# Shaping a nanobody against methylmalonyl-CoA epimerase

The target is mitochondrial methylmalonyl-CoA epimerase, an enzyme of propionate breakdown. Its site combines strands, loops and helical residues, offering the nanobody both side chains and exposed backbone.

Target sequence: MFHALSPMWRGAAKCWARALPTLSKTSSLPSRFFSEWKLGKLNHIAIATTDVNKAGAFYRDVLGATVSPVQPLPEHGVSVVFVELQNKSKIELLEPLGDTSPIQNFLSKNPGGGVHHICLEVSDIAKAVAHLRKQNVRTLTETTKIGAHGKPVMFLHPKDCNGVLIEIEQE

Starting nanobody: EVQLVESGGGLVQPGRSLTLSCAASGFTVSTTNMGWYRQAPGKQRELVAAIGSLGTYYADSVKGRFTISRDNAKNSIYLQMNSLRPEDTALYYCAANRYLVGPDYWGQGTQVTVSS

Structure prediction before any mutation:
């Protein structure tokens, strides 16, 4: 029954696609698939801060978000607060923990804090890393690491990612 | 000195179970991301199961059959392997990431052979 209404839908789509900028057309398409892996959803945005309680209070008290207790992750050199978002993506607020925190250099250059990295999910991290290396995207380590959620992760070199530190994580 | 010592491998028939153990010294397993890797002859080493501070991970090939766990009192992790198949035959390694950009630590491996 609804197939009989397709002529209007097809006609409108053709007209719309030809009249609109290419960006509008591409924004309605699914993510590109490489034959062996695909890019998934945004897992989280990590924000470095010198005071995770103060930063968490902003999200909780001013923005009305659900905010976790502080969780120390000494193996990662940070304390983390999770800000829950409705689409299962998260904001991770990170404070240095210990003498060798990986975010200390970032905070010395950005004393007010800021976005440290984004984490994107991939369907197959081994295949994604192999593809990225063929595209001359450097990784920060030779092999993937086990992340805090137990999933394999890899950081990409920000000079090859338009200045953004990107983490990829196995779905 | 960091050490990881695996045990519990052996020869088993398909459909049977094994439990692998990894005793750690030189660090505390409760706060360390750890996992089990395996390498079959002629294949690349693959992550099978992992446990981090915030969750666990299983490769698709072992989901529902394998369970990783941690015993903080014994400073050890375990891999319970149920419903074993011939394709699970491999040298199984315990590994730990102390830091995401630092060195990994590896055990010597324990052989699991599944055959009739």
């Amino acid at each position: 029954m609804f197939h009989a209404l397709s002529p209007m839908w097809r006609g409108a789509a053709k007209c719309w696609a030809r009249a609109l900028p290419t960006l509008s057309k591409t924004s309605s398409l699914p993510s590109r698939f490489f034959s062996e892996w695909k890019l998934g959803k945004l897992n989280h945005i990590a924000i470095a801060t010198t005071d995770v309680n103060k930063a968490g209070a902003f999200y909780r008290d001013v923005l009305g978000a659900t905010v976790s207790p502080v969780q120390p992750l000494p193996e990662h050199g940070v304390s983390v607060v999770f800000v829950e978002l409705q689409n299962k993506s998260k904001i991770e607020l990170l404070e240095p923990l210990g003498d060798t925190s990986p975010i200390q250099n970032f905070l010395s250059k950005n004393p007010g804090g800021g976005v440290h990295h984004i984490c994107l999910e991939v369907s197959d991290i081994a295949k994604a890393v192999a593809h990225l290396r063929k595209q001359n995207v450097r990784t920060l380590t030779e092999t993937t690491k086990i992340g805090a959620h137990g999933k394999p992760v890899m950081f990409l070199h920000p000079k090859d990612c338009n200045g953004v530190l990107i983490e990829i994580e196995q779905e | 000195e960091v050490q990881l010592v695996e045990s519990g491998g052996g020869l088993v028939q398909p459909g049977r179970s094994l439990t692998l153990s990894c005793a750690a010294s030189g660090f505390t397993v409760s706060t360390t991301n750890m996992g089990w890797y395996r390498q079959a002859p002629g294949k690349q080493r693959e992550l099978v199961a992992a446990i981090g501070s915030l969750g666990t991970y299983y490769a698709d090939s072992v989901k529902g059959r394998f369970t990783i766990s941690r015993d903080n009192a014994k400073n050890s992790i375990y891999l319970q392997m149920n419903s074993l198949r011939p394709e699970d035959t491999a040298l199984y390694y315990c590994a730990a990431n102390r830091y995401l950009v630092g060195p990994d630590y590896w055990g010597q491996g324990t052989q699991v052979t599944v055959s009739s």

All structures and binding outcomes here are computed, not measured. Numbering runs sequentially along each chain, without an antibody scheme. Each candidate is built on, and compared with, the best design so far, called the incumbent.

## The target strand around Ile146 and its flanks

Does N97D lose or gain affinity relative to the starting design?

Prediction: It loses a great deal of affinity. In the binder's CDR3, Asn97 rests against target Lys145 and Ile146 and hydrogen-bonds to the Ile146 backbone. With aspartate, no reliable complex emerges. Aspartate has a similar shape but cannot donate a hydrogen bond, which may matter more than any attraction to the lysine.

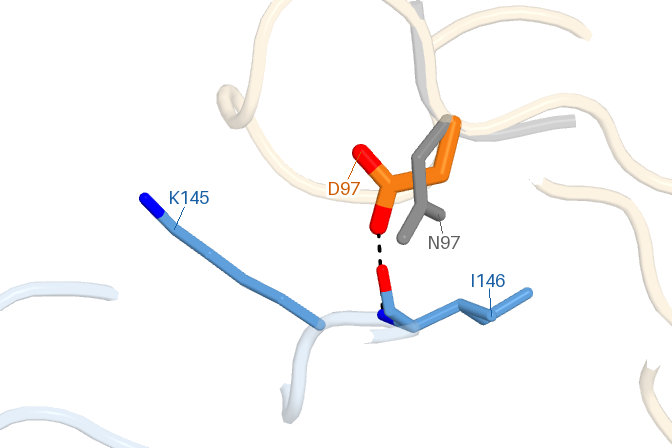
N97D beside target Lys145 and Ile146, with the old side chain gray, the new one orange and target residues blue. Each close-up shows one of several predicted models, with close polar atoms joined by dashes; a bond that most other predictions lack is treated as absent in the text.

What happens to binding with Y57Q?

Prediction: Binding decreases sharply. In CDR2, Tyr57 lies across target Gly150, Lys151, Pro152 and Gln170. The candidate cannot be placed with confidence, plausibly because flexible glutamine lacks the ring's broad packing face.

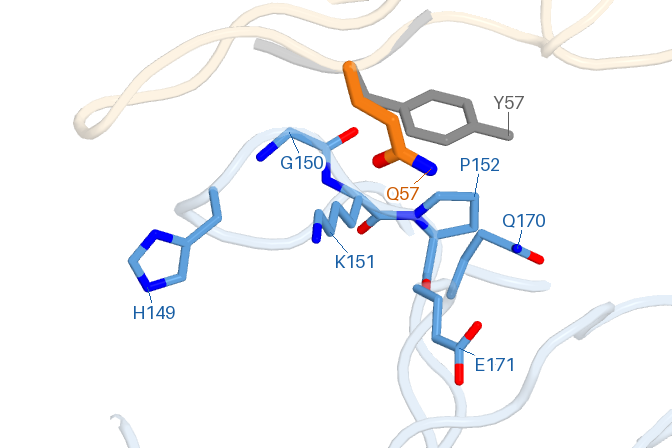
Y57Q overlaid on the earlier pose, near target Gly150, Lys151, Pro152 and Gln170.

Should N33L bind worse than the incumbent?

Prediction: Yes, far worse. In CDR1, Asn33 hydrogen-bonds to target His76 and to the backbone of Ile146 and Gly147. Leucine's side chain can make none of these bonds, which probably explains why no convincing binding arrangement remains.

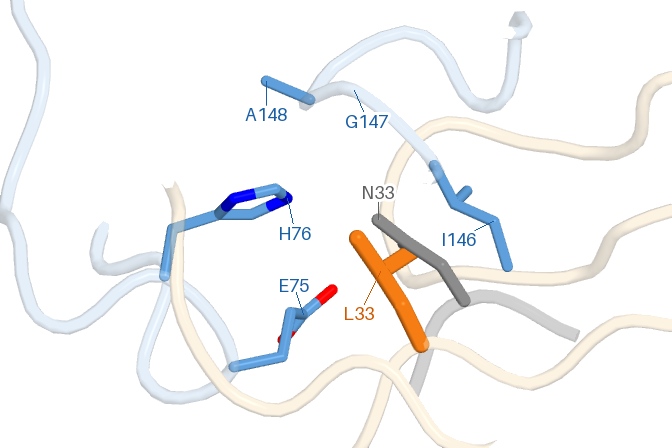
N33L beside target His76, Ile146 and Gly147.

Does L54I+L100K leave the target bound more firmly?

Prediction: No, much less firmly. Binder Leu54 nestles against target Phe82, Ala148 and His149, while binder Leu100 meets target Phe155. The candidate's placement is uncertain. Either altered branching or a charge at a hydrophobic contact could be responsible.

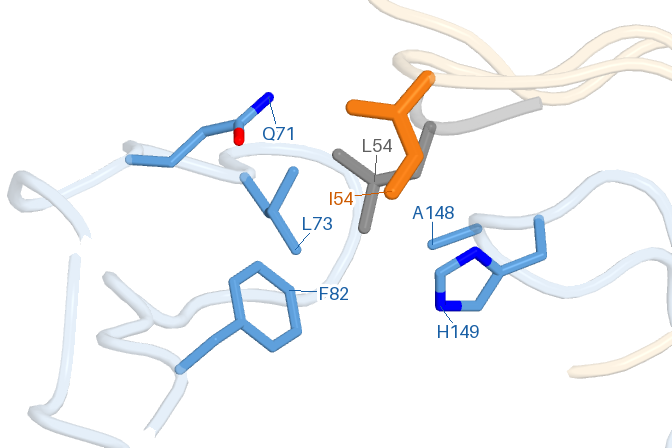
L54I overlaid on the earlier pose, near target Phe82, Ala148 and His149.

With G55R+D104L, does the binder become less sticky toward the target?

Prediction: Yes, far less sticky. Binder Gly55 only grazes target Ala148 through Gly150, and binder Asp104 forms a salt bridge with target Lys145. No dependable pose results. Arginine may crowd the CDR2 turn, and leucine removes a charge pair, but their effects cannot be separated.

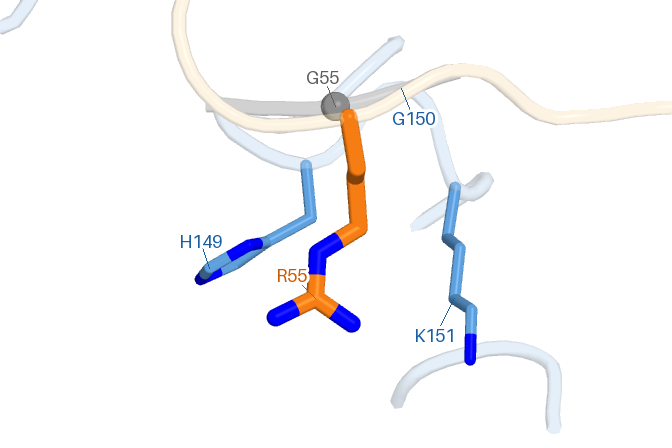
G55R overlaid on the earlier pose, near target His149, Gly150 and Lys151.

## The binder's CDR3 base and CDR2 tip

If P103I were built, would it beat the incumbent at binding?

Prediction: Most likely, yes. Binder Pro103 only brushes target Lys145, and isoleucine makes no lasting target contact. Elsewhere, framework Tyr37 gains a hydrogen bond to the backbone of target Thr144. Removing proline's constraint may let the binder settle differently. P103I is carried forward.

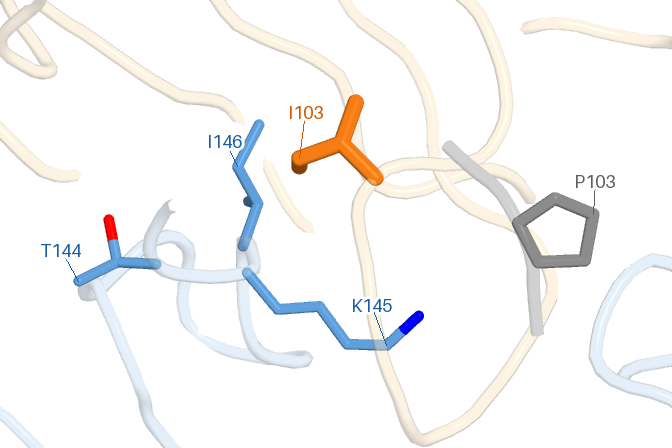
P103I near target Thr144, Lys145 and Ile146, with the earlier binder overlaid on the candidate's pose.

Does L54Y+D104T lose or gain affinity relative to the incumbent?

Prediction: It gains affinity. Binder Tyr54 keeps leucine's contacts and also reaches target Gln71, adding packing and a hydrogen bond. Binder Asp104 has no steady partner in this incumbent, whereas threonine hydrogen-bonds to target Lys145. Binder Thr56 loses its backbone bond to target His149. Either replacement could supply the gain, and both are kept.

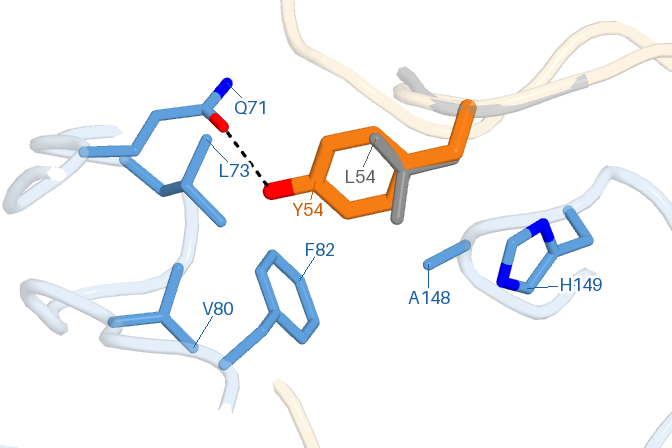
L54Y beside target Gln71, Phe82, Ala148 and His149.

What does S53V do to binding?

Prediction: Binding increases. Serine and valine at this CDR2 position make the same backbone hydrogen bond with target Ala148, so the contacts do not explain the improvement. S53V joins the incumbent.

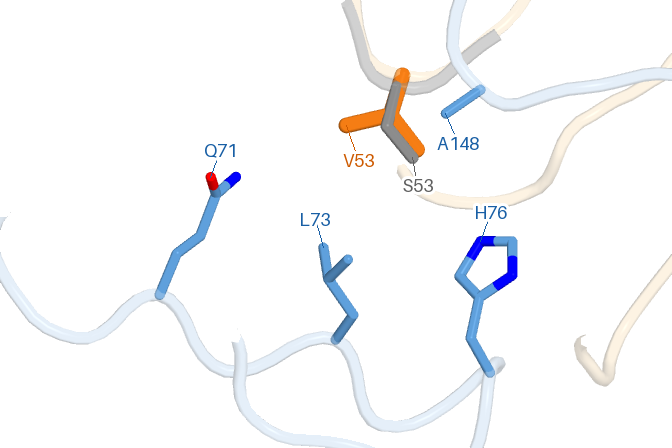
S53V near target Gln71, Leu73, His76 and Ala148.

Should Y54D+R98Y bind worse than the incumbent?

Prediction: Yes, much worse. Binder Asp54 keeps the backbone bond to target Ala148 and hydrogen-bonds to His149, but gives up the ring's packing and its bond to Gln71. In CDR3, Tyr98 leans on target Glu75 and His76, losing arginine's salt bridge to the first and backbone bond to the second. New hydrogen bonds from binder Thr28, Thr31 and Thr56 apparently cannot compensate. Neither replacement can be blamed alone.

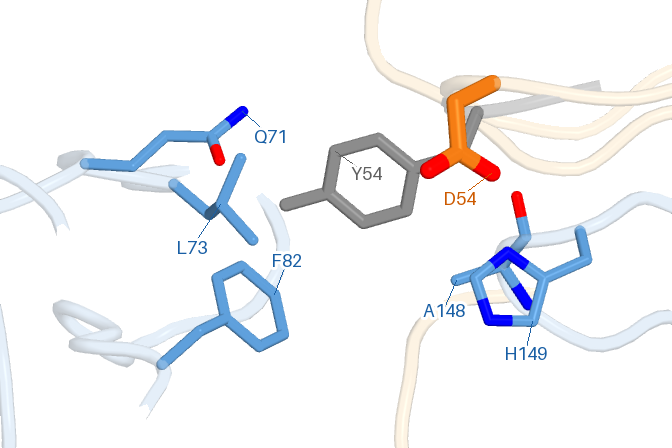
Y54D beside target Gln71, Phe82, Ala148 and His149.

## Binder loops around target His76, Ala148 and Phe155

Does Y99R+T104D hold the target more firmly than the incumbent does?

Prediction: No, far less firmly. Binder Tyr99 covers target His76, Gly77, Thr100 and Pro102, whereas arginine retains only the hydrogen bond to Thr100. Binder Asp104 forms a salt bridge with target Lys145, but binder Tyr37 loses its hold on target Thr143 and Thr144. Together, these losses seem to outweigh the new charge pair.

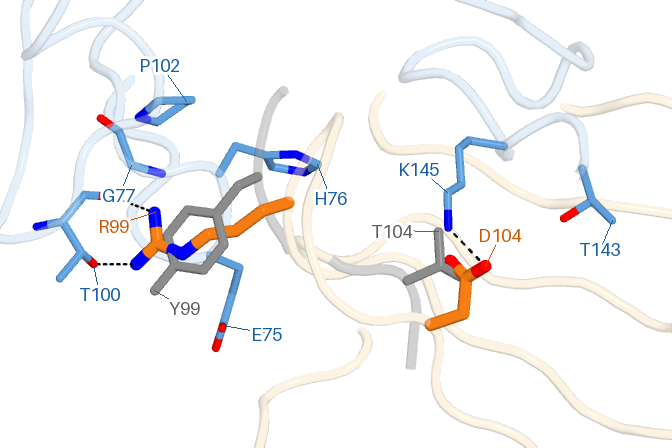
Y99R+T104D with target His76, Gly77, Thr100, Pro102 and Lys145.

With T32S, does the binder become less sticky?

Prediction: No, about equally sticky. Both residues at this CDR1 position merely skim target Glu75 and His76, so threonine's extra methyl group appears to contribute little. The incumbent stays.

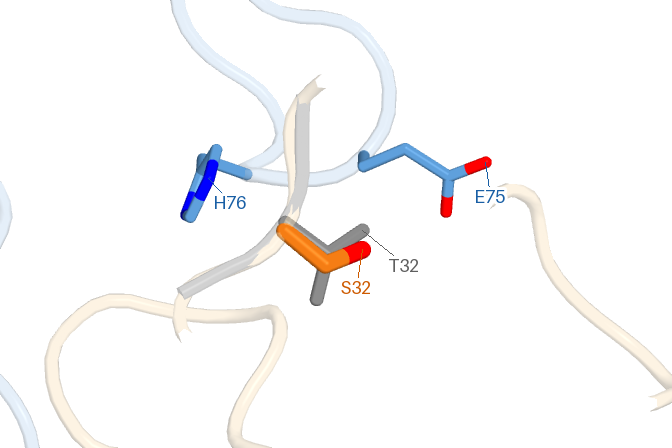
T32S beside target Glu75 and His76.

Would G52L+G102Y, once built, outdo the incumbent at binding?

Prediction: Probably not; it would fall far short. Binder Gly52 sits lightly by target Gly147, Ala148 and Gly150, while leucine presses on His149 and Gly150. Binder Tyr102 trades glycine's backbone hydrogen bond to target Lys145 for packing against Leu140, Lys145 and Phe155. Meanwhile, binder Asn33 loses contact with target Gly147. Added bulk at one or both positions may disturb the close fit along the strand.

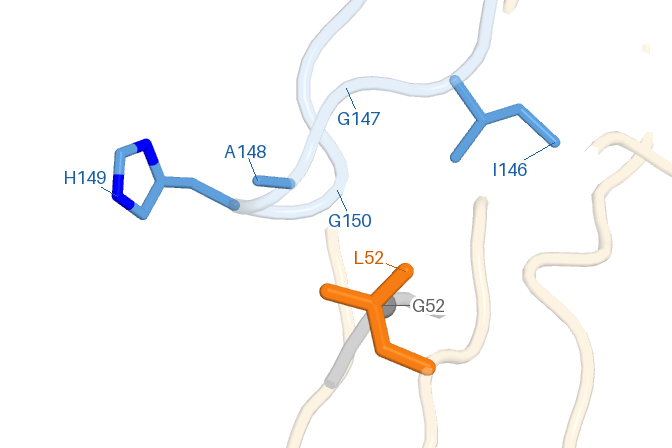
G52L beside target Ile146 through Gly150.

Is affinity lost or gained with Y54H?

Prediction: Affinity is lost. Binder His54 preserves the contacts with target Phe82, Ala148 and His149 but no longer engages Gln71. Binder Tyr37 also loses a hydrogen bond to target Thr144, although binder Thr56 regains its backbone bond. This single replacement suggests that tyrosine's longer reach is useful, and Tyr54 stays.

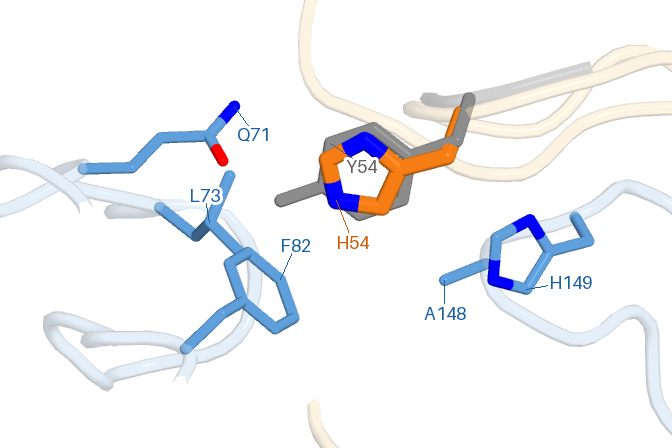
Y54H beside target Gln71, Phe82, Ala148 and His149.

How does binding respond to V101S?

Prediction: Binding stays about where it is. Binder Val101 touches target Phe155, whereas Ser101 bonds through its backbone to target Lys145. Nearby, binder Arg98 exchanges its salt bridge with target Glu75 for other contacts, and binder Asn33 lets go of target Gly147. Gains and losses may cancel, and the replacement is not kept.

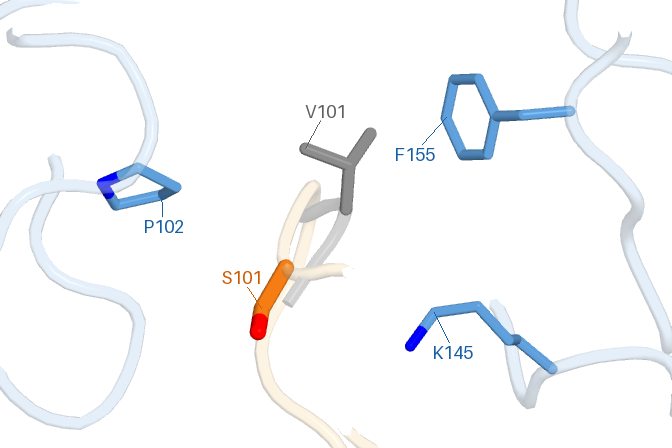
V101S near target Pro102, Lys145 and Phe155.

Should V101F bind worse than the incumbent?

Prediction: No, about the same. Binder Phe101 extends beyond target Phe155 to His116 and Leu140, but binder Tyr37 loses its contacts with target Thr143 and Thr144. The extra hydrophobic packing may simply offset that loss. Valine remains.

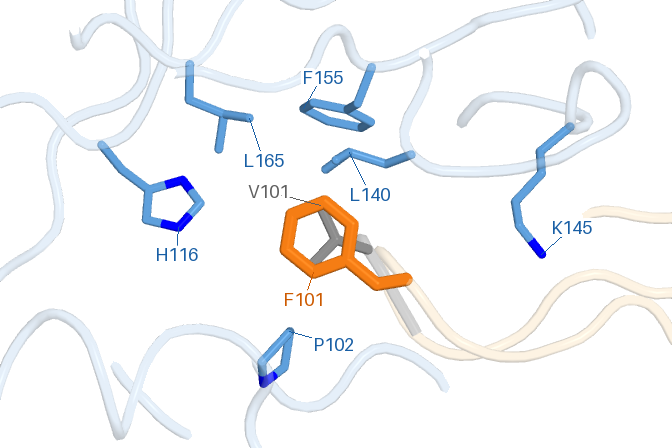
V101F near target His116, Leu140 and Phe155.

## The whole interface

The best design carries S53V+L54Y+P103I+D104T. It has a confidently modelled interface and is predicted to bind far better than the start.

Final nanobody: EVQLVESGGGLVQPGRSLTLSCAASGFTVSTTNMGWYRQAPGKQRELVAAIGVYGTYYADSVKGRFTISRDNAKNSIYLQMNSLRPEDTALYYCAANRYLVGITYWGQGTQVTVSS

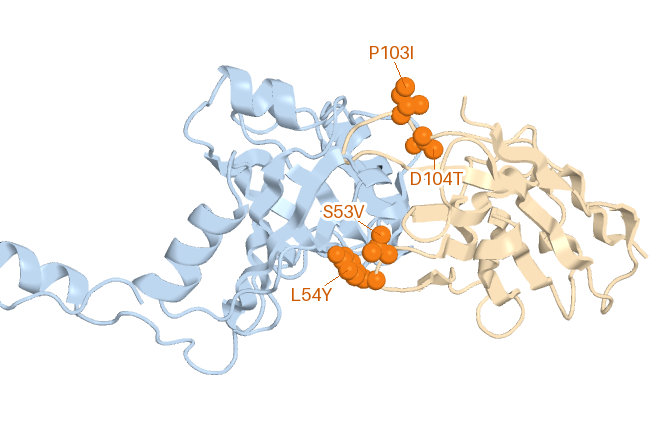
The final complex, with the target pale blue, the binder pale orange and side chains that differ from the start as orange spheres.

The predictions favor a binder that fits closely along target Lys145 through Pro152. Binder Asn33 and Asn97 supply amides for the exposed target backbone, while binder Tyr37 and Tyr57 supply aromatic faces. At binder position 54, they favor a tyrosine that covers target Phe82 and reaches Gln71.

In CDR3, the favored design pairs Arg98 with target Glu75, lays Tyr99 against target His76 and Pro102, and offers Thr104 to target Lys145, although these positions are tested only in paired replacements. Binder Val53 and Ile103 improve predicted binding without new contacts of their own, and binder positions 32 and 101 tolerate the alternatives tried.

The predictions argue against giving up the binder's two asparagine anchors or its packed tyrosines and, less certainly, against bulky replacements for its glycines at 52, 55 and 102. An added salt bridge or a larger contact patch is no assurance of better predicted binding when other parts of the interface lose their hold.